# Reshaping an antibody against MsrA

The target is peptide methionine sulfoxide reductase MsrA, an enzyme that repairs oxidized methionine. The site is a mostly helical surface mixing hydrophobic side chains with glutamates and glutamines.

Target sequence: MSSTTQVATFGGGCFWCIDAAFRRVNGVLNVSSGYTGGNTDTPTYKSVCSGTSGHAEVVQIEFDDTIISFEVLLAMFFTLHDATQLNRQGNDIGTQYRSVVYYHNQTQLTLTNAVIAQLQNQVSEPIVTEVSPATTFYPAEHYHQDYYNENPEQGYCSILIAPKLHKFETEFSEFLSE

Starting antibody Fv: VH: QVQLQESGPGLVKPSETLSLTCTVSGFSMSNSWLHWVRQAPGKGLEWLGVIFGNGKTKYNTPFTSRLTISVDTSKNQFSLKLSSVTAADTAVYYCARDLGISVYHWGQGTLVTVSS VL: EIVLTQSPDFQSVTPKEKVTITCRASQSVDVLLHWYQQKPDQSPKLLIKHANILESGIPSRFSGSGSGTDFTLTINSLEAEDAATYYCQQYYKYPRTFGQGTKLEIK

Modelled complex:
Amino acid sequence: MSSTTQVATFGGGCFWCIDAAFRRVNGVLNVSSGYTGGNTDTPTYKSVCSGTSGHAEVVQIEFDDTIISFEVLLAMFFTLHDATQLNRQGNDIGTQYRSVVYYHNQTQLTLTNAVIAQLQNQVSEPIVTEVSPATTFYPAEHYHQDYYNENPEQGYCSILIAPKLHKFETEFSEFLSE
Amino acid sequence: QVQLQESGPGLVKPSETLSLTCTVSGFSMSNSWLHWVRQAPGKGLEWLGVIFGNGKTKYNTPFTSRLTISVDTSKNQFSLKLSSVTAADTAVYYCARDLGISVYHWGQGTLVTVSS
Amino acid sequence: EIVLTQSPDFQSVTPKEKVTITCRASQSVDVLLHWYQQKPDQSPKLLIKHANILESGIPSRFSGSGSGTDFTLTINSLEAEDAATYYCQQYYKYPRTFGQGTKLEIK
């Protein structure tokens, strides 16, 4: 495996939005929507949405750190959701929608804590992002992968995701694939 | 491409206000933290302050009473005002863009001389 | 305020030599320290981020090490183009602070 290829795992609400955003980033090699951090070993979308599995909806990202850095991915992640909302993201309520970074090494832990400390200067509410060691990642059902691009007219996508994605594309245009 | 360019008068009289503008392109100011750093001739780098995306500022302690950093998003500019200048404020002034952990994209720098 | 003290202040060096520059922080900054190179009339250029990560596009002869309070920038097999002033910078807390600089000159 390449020493330049790294893995990042982020959760911040419904994984459809974060999945769509990171697929647009230059240097991101793979994006997989899934579940992690819970106490079951065969999570499904339905079982995770019950809120009792302990799993978060996350996106796992493989990236080339010579092209895009982990700290820039963190900046993107924190722009894509409200990290001050405990166990919810907007109208998506439940522990599966929690703000979370699952770090894959000590550098990622240190950088995540540094970014959070600096972002806290910009908001009055506490940032509540969970920062935990990476655990087993369970890919979501194939239907959930690249869901936004396959289903842009679906109500949740058109009403909630599309505006967030447009803002993301405007603010991070320098890092996006053409 | 990401670009930052400082502009303003090269000469400022003592006791007056030094005013500089940084014009930016190639990135969103709203998700960037915008810094000023200076370097007196023959000396090291000195961080002056930052303005965050929400408009809050932090200034280096010696400058808290004299320094103002502000943003004009409609002009793609942010600015520095340093009041009551002396010869000690003669320096090259740099603007810099930061996405959050002091990984900067720097301007070219502009020399400001404080002299009567 | 976190004070960064570099050593040496100045060094005259021969091409192909290994050069070591140190930076000592007055309190722990974990790995939250960058190394910059600055040539005359130029903006600082990032070499090493987060104490030990080589910035993209920087030659592999540059490396960084350390954590906490003691940090080292190493240039293996110095080249003439490496004549410059080198600064460490901490981003552990505000205010951001820089070391006083280390000037390298080629004999």

All structures and binding outcomes here are computed, with no measured affinities behind them. Antibody residues are marked VH or VL and numbered sequentially along each chain; unmarked residues belong to MsrA. The starting antibody is the initial working design.

## What comes of VL aspartate 30 to glycine, leucine 32 to phenylalanine, asparagine 52 to serine and arginine 96 to tyrosine?

The modelled interaction gets weaker. VL Phe32 keeps the leucine's contact with Ala114 but trades Thr110 for Ala117, and VL Val31 also leaves Thr110. That shift may contribute, while VL Tyr96 preserves the hydrogen bond to Gln118.

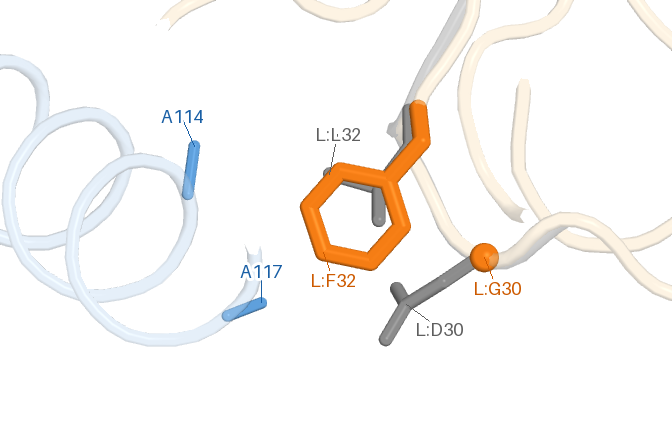
VL leucine 32 to phenylalanine and aspartate 30 to glycine near Ala114 and Ala117, old binder overlaid on the new pose (old side chains gray, new orange, target blue). Only one of the repeated predictions is pictured each time, with dashes for its possible hydrogen bonds; the text counts only contacts that most of the models share.

## What about VL lysine 49 to serine and arginine 96 to phenylalanine?

This mutant is a far poorer predicted binder. Serine cannot reproduce the framework lysine's salt bridge to Glu71, and phenylalanine cannot hydrogen-bond to Gln118. VL Glu55 also ends up near Glu71, probably adding repulsion.

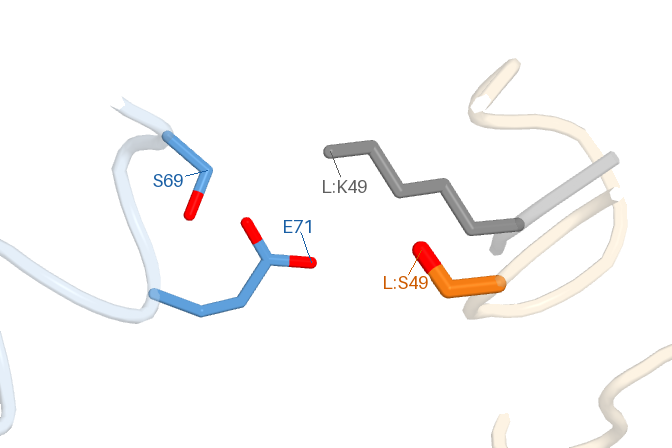
VL lysine 49 to serine, with Ser69 and Glu71.

## How do VH lysine 56 to asparagine and VL arginine 96 to tyrosine fare?

Predicted binding is essentially unchanged, so the working design stays. The VH lysine only grazes Asn121, leaving little to lose, and tyrosine takes over arginine's hydrogen bond to Gln118.

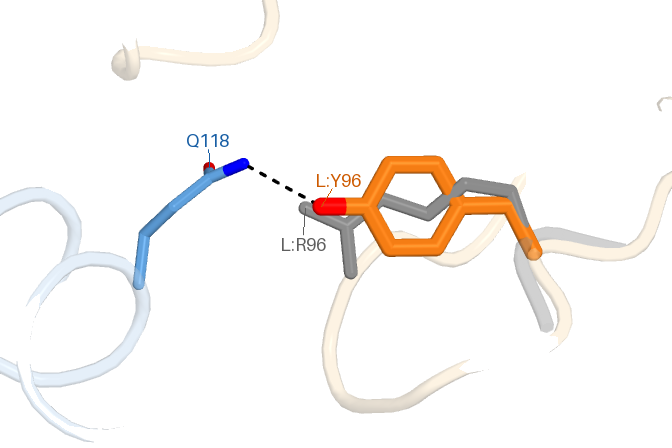
VL arginine 96 to tyrosine beside Gln118, old binder overlaid on the new pose.

## What follows VH serine 28 to glycine and isoleucine 101 to aspartate?

The modelled interaction becomes much weaker. Beforehand, the serine rests against Glu171 and the isoleucine against Glu71, Ala114 and Val115. The mutant cannot be placed reliably, but a negative charge plausibly suits neither Glu71 nor its hydrophobic neighbors.

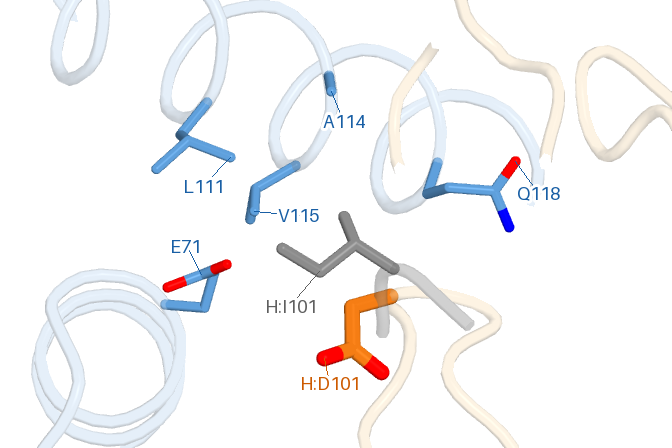
VH isoleucine 101 to aspartate, with Glu71, Ala114 and Val115.

## What do VH tryptophan 33 to asparagine and glycine 100 to isoleucine do?

They give a better predicted binder, which becomes the working design. Where glycine only brushes Gln118, VH Ile100 in CDR-H3 nestles against Ala75, Val115, Gln118 and Leu119. VH Asn33 exchanges tryptophan's packing for a hydrogen bond to Gln122. Covering the hydrophobic patch probably helps, though neither replacement is tested alone.

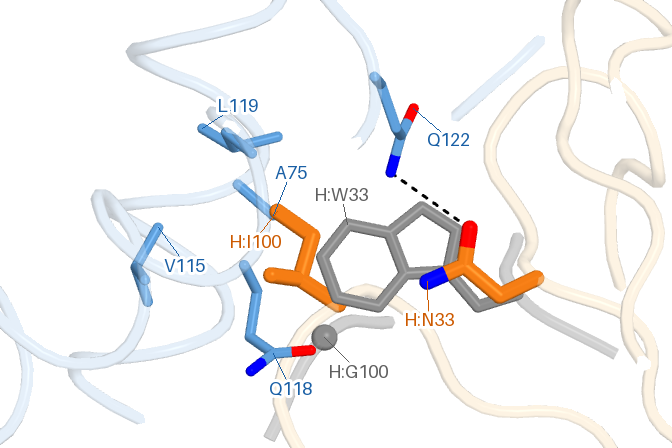
VH glycine 100 to isoleucine and tryptophan 33 to asparagine, with Ala75, Val115, Gln118, Leu119 and Gln122.

## What about VH valine 103 to isoleucine with VL leucine 32 to asparagine, tyrosine 94 to phenylalanine and arginine 96 to tryptophan?

The modelled interaction gets stronger, and all four carry forward. VL Phe94 adds Gln118 to its Asn121 contact, VL Asn32 and VL Trp96 merely skim MsrA, and VH Ile103 makes no lasting contact. Glu71 loses its salt bridge to VL Lys49 but gains hydrogen bonds from VH Ile101 and VH Ser102, possibly a favorable exchange.

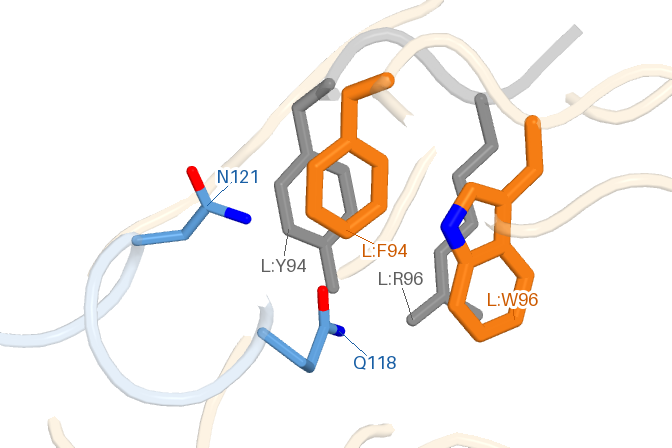
VL tyrosine 94 to phenylalanine and arginine 96 to tryptophan, with Gln118 and Asn121.

## What comes of VH asparagine 33 to tryptophan and VL asparagine 32 to leucine?

Restoring these original residues makes a far poorer predicted binder. Tryptophan regains Gln118 and Gln122, and leucine regains Ala114, but VH Ile101 loses Glu71 and Ala114. The larger side chains may crowd the remodelled CDR-H3.

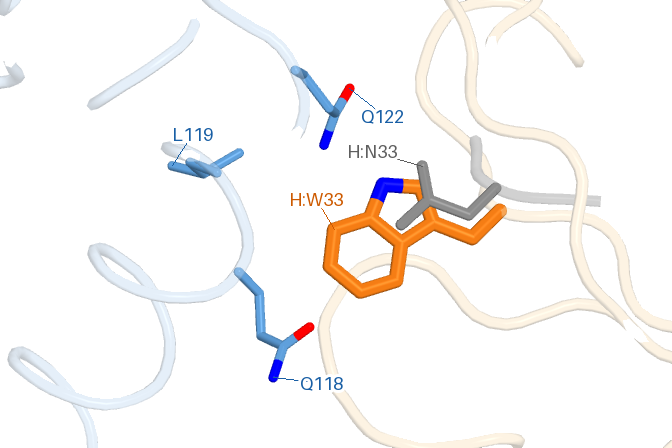
VH asparagine 33 to tryptophan, with Gln118, Leu119 and Gln122.

## How do VH phenylalanine 52 to tyrosine and tyrosine 104 to glutamine fare with VL phenylalanine 94 to arginine and tryptophan 96 to alanine?

Predicted binding weakens. VH Tyr52 still meets Gln122, but VH Gln104 lacks tyrosine's hydrogen bond to Glu71, and both VL positions withdraw from Gln118. Either loss could matter.

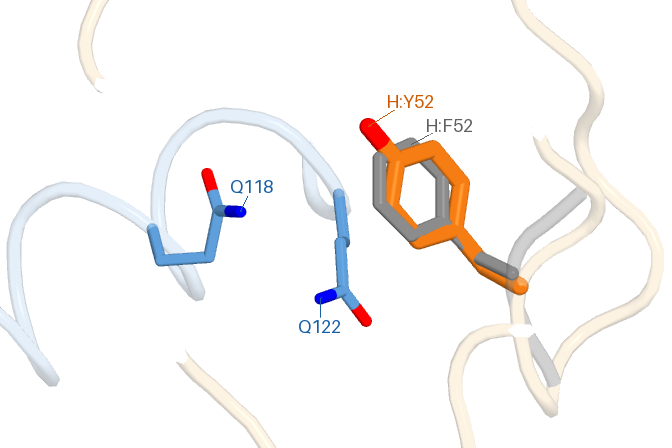
VH phenylalanine 52 to tyrosine, with Gln118 and Gln122.

## What follows VH arginine 97 to valine and VL tyrosine 91 to methionine?

The modelled interaction weakens sharply. Valine removes the salt bridge to Glu174, and CDR-H3 loses its Phe175 contact and backbone hydrogen bonds to Glu71. A new backbone bond from VL Met91 to Gln118 apparently cannot compensate.

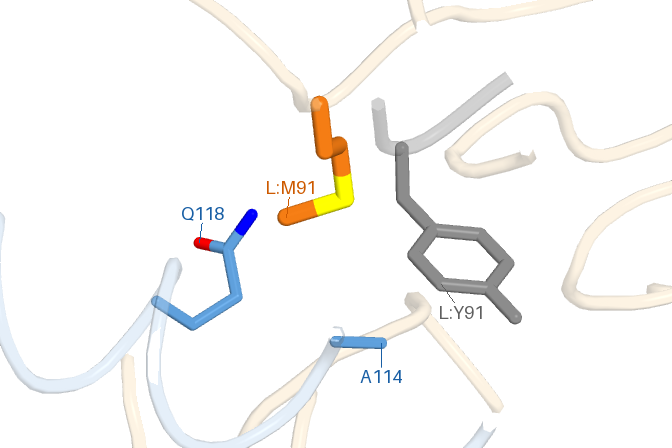
VL tyrosine 91 to methionine, with Ala114 and Gln118.

## What do VH serine 28 to alanine and VL serine 56 to asparagine do?

Predicted binding holds about level, and neither is kept. Alanine sits against Glu171 as serine does. VL Asn56 adds hydrogen bonds to the backbone of Asp65 and Thr66, without evident benefit.

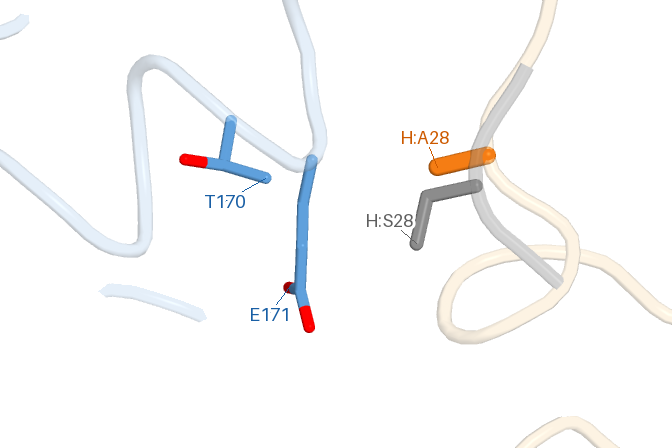
VH serine 28 to alanine, with Thr170 and Glu171.

## What about VH asparagine 33 to valine and asparagine 54 to isoleucine?

The result is a much poorer predicted binder. VH position 33 stays marginal to the interface, while isoleucine forfeits the hydrogen bond to Gln122's backbone. VL His50 also loses Thr110, so the cost may extend beyond the replaced residues.

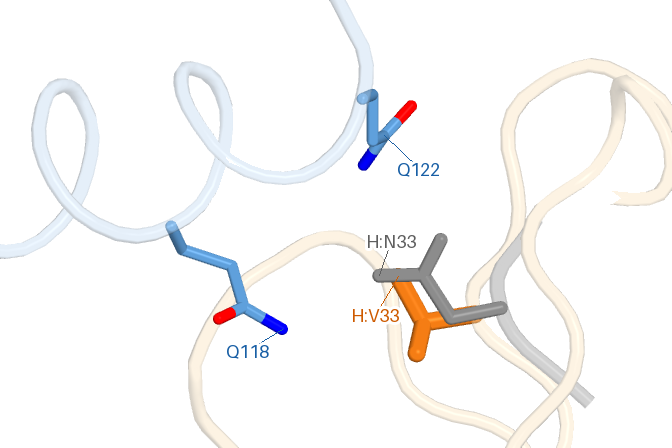
VH asparagine 33 to valine, with Gln118 and Gln122.

## How do VH serine 102 to histidine and tyrosine 104 to leucine fare?

The modelled interaction is far weaker. Both original residues hydrogen-bond to Glu71; histidine turns to Gln118 instead, and leucine finds no stable partner. The glutamate seems well served by the hydroxyl groups this mutant removes.

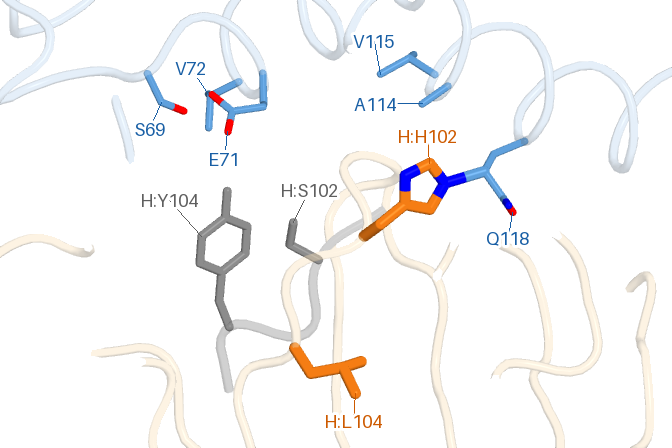
VH serine 102 to histidine and tyrosine 104 to leucine, with Glu71, Gln118 and nearby residues.

## What comes of VH phenylalanine 52 to histidine and VL histidine 50 to arginine?

Predicted binding drops steeply. VH His52 still touches Gln122. VL Arg50 stays against Thr110 and Leu111 but lacks histidine's hydrogen bonds to them, perhaps because its length fits poorly. VH Ile101 also slips off Val115.

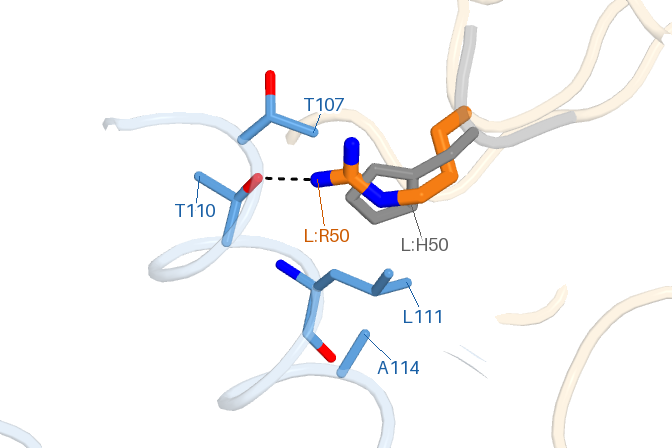
VL histidine 50 to arginine, with Thr107, Thr110, Leu111 and Ala114.

## What follows VH glycine 26 to lysine, serine 28 to asparagine and serine 30 to histidine, plus VL phenylalanine 94 to threonine?

This mutant is a poorer predicted binder. VH Lys26 forms no salt bridge with nearby Glu174, and VH Asn28 keeps contact with Glu171. Likelier causes are VH Ser30's lost hydrogen bond to Glu171 and VL Phe94's lost packing against Gln118 and Asn121.

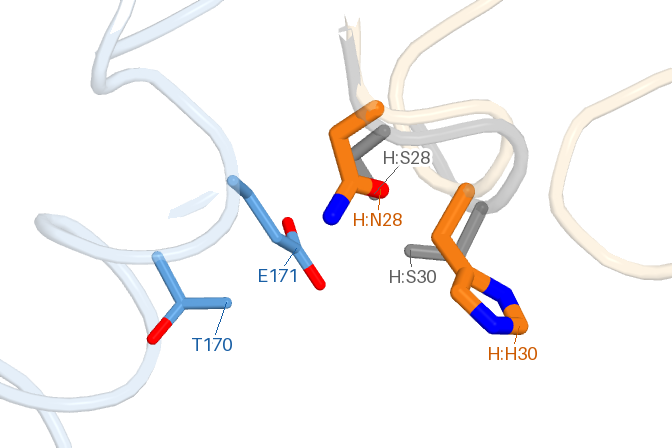
VH serine 28 to asparagine and serine 30 to histidine, with Thr170 and Glu171.

## What do VL asparagine 32 to serine and tyrosine 91 to tryptophan do?

They greatly weaken the modelled interaction. Serine drifts clear of Ala114 while tryptophan settles against it. Hydrogen bonds from VH Ile101 to Glu71 and VL His50 to Thr110 disappear, suggesting that the bigger ring may displace its neighbors.

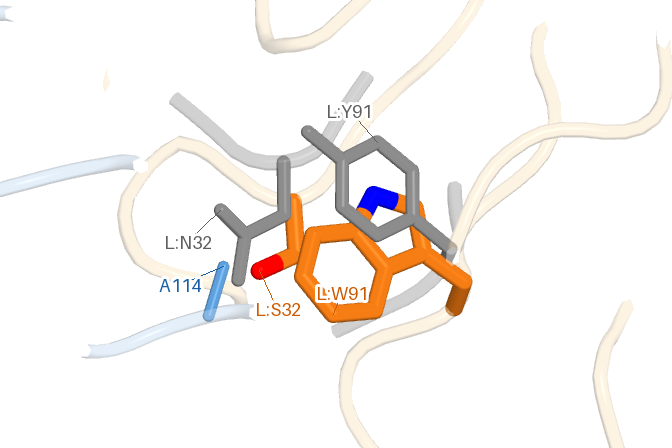
VL tyrosine 91 to tryptophan and asparagine 32 to serine, with Ala114.

## What about VH serine 30 to tyrosine and isoleucine 101 to asparagine?

A far poorer predicted binder results. Tyrosine gives up the hydrogen bond to Glu171. Asparagine bonds to Gln118 and Ala114's backbone but abandons Val115 and Glu71, and VH Ser102 loses Glu71 too. As with aspartate, a polar residue seems ill suited to VH position 101.

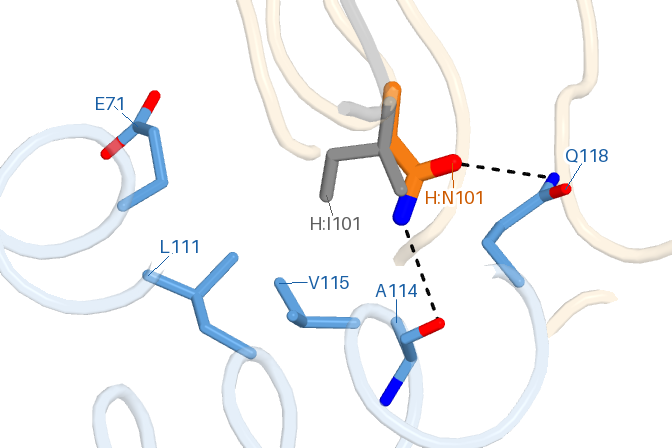
VH isoleucine 101 to asparagine, with Glu71, Ala114, Val115 and Gln118.

## How do VH aspartate 98 to serine and VL valine 31 to tyrosine fare?

The modelled interaction gets stronger, and both join the working design. Tyrosine lies against Thr110 as valine does, VH position 98 has no lasting contact either way, and VL Tyr91 gains a backbone hydrogen bond to Gln118. These contacts explain little; removing negative charge near an acidic site may help.

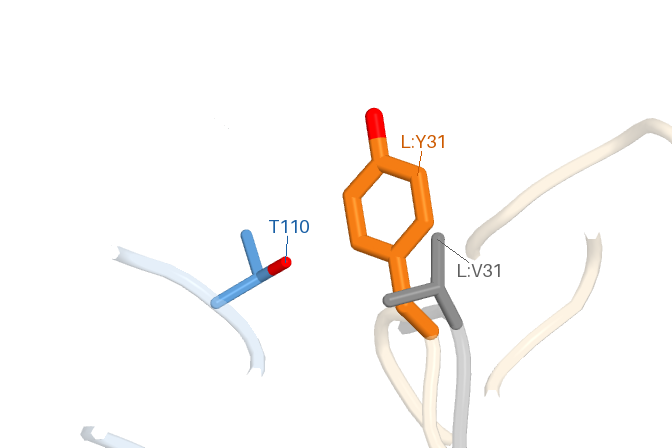
VL valine 31 to tyrosine, with Thr110.

## What does MsrA want from a binder?

That last mutant is the best overall, a far better predicted binder than the start. It carries VH Asn33, Ser98, Ile100 and Ile103, plus VL Tyr31, Asn32, Phe94 and Trp96.

Final design: VH: QVQLQESGPGLVKPSETLSLTCTVSGFSMSNSNLHWVRQAPGKGLEWLGVIFGNGKTKYNTPFTSRLTISVDTSKNQFSLKLSSVTAADTAVYYCARSLIISIYHWGQGTLVTVSS VL: EIVLTQSPDFQSVTPKEKVTITCRASQSVDYNLHWYQQKPDQSPKLLIKHANILESGIPSRFSGSGSGTDFTLTINSLEAEDAATYYCQQYYKFPWTFGQGTKLEIK

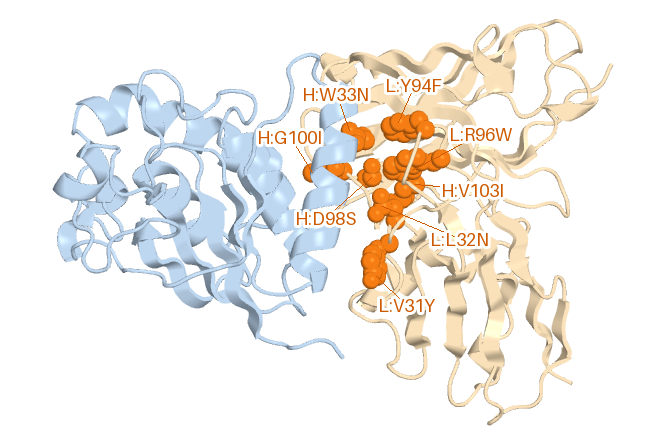
The final complex, with MsrA pale blue, the antibody pale orange and replaced side chains as orange spheres.

Because the replacements come in groups, single-position preferences are inferences. The predictions favor a hydrophobic CDR-H3 center, with VH Leu99, Ile100 and Ile101 covering MsrA's Val72, Ala75, Ala114, Val115, Leu119 and Phe175. Around it, they favor polar partners for the glutamates: VH Ser102 and VH Tyr104 for Glu71, VH Ser30 for Glu171, and positively charged VH Arg97 for Glu174.

At the edges, they favor hydrogen bonds from VL His50 to Thr110 and VH Asn54 to Gln122's backbone, plus an aromatic ring at VL position 94 against Gln118 and Asn121. They disfavor polar side chains at VH position 101, stripping the glutamates of partners, and added bulk at VH position 33 or VL positions 32 and 91 that gains local contact while loosening CDR-H3.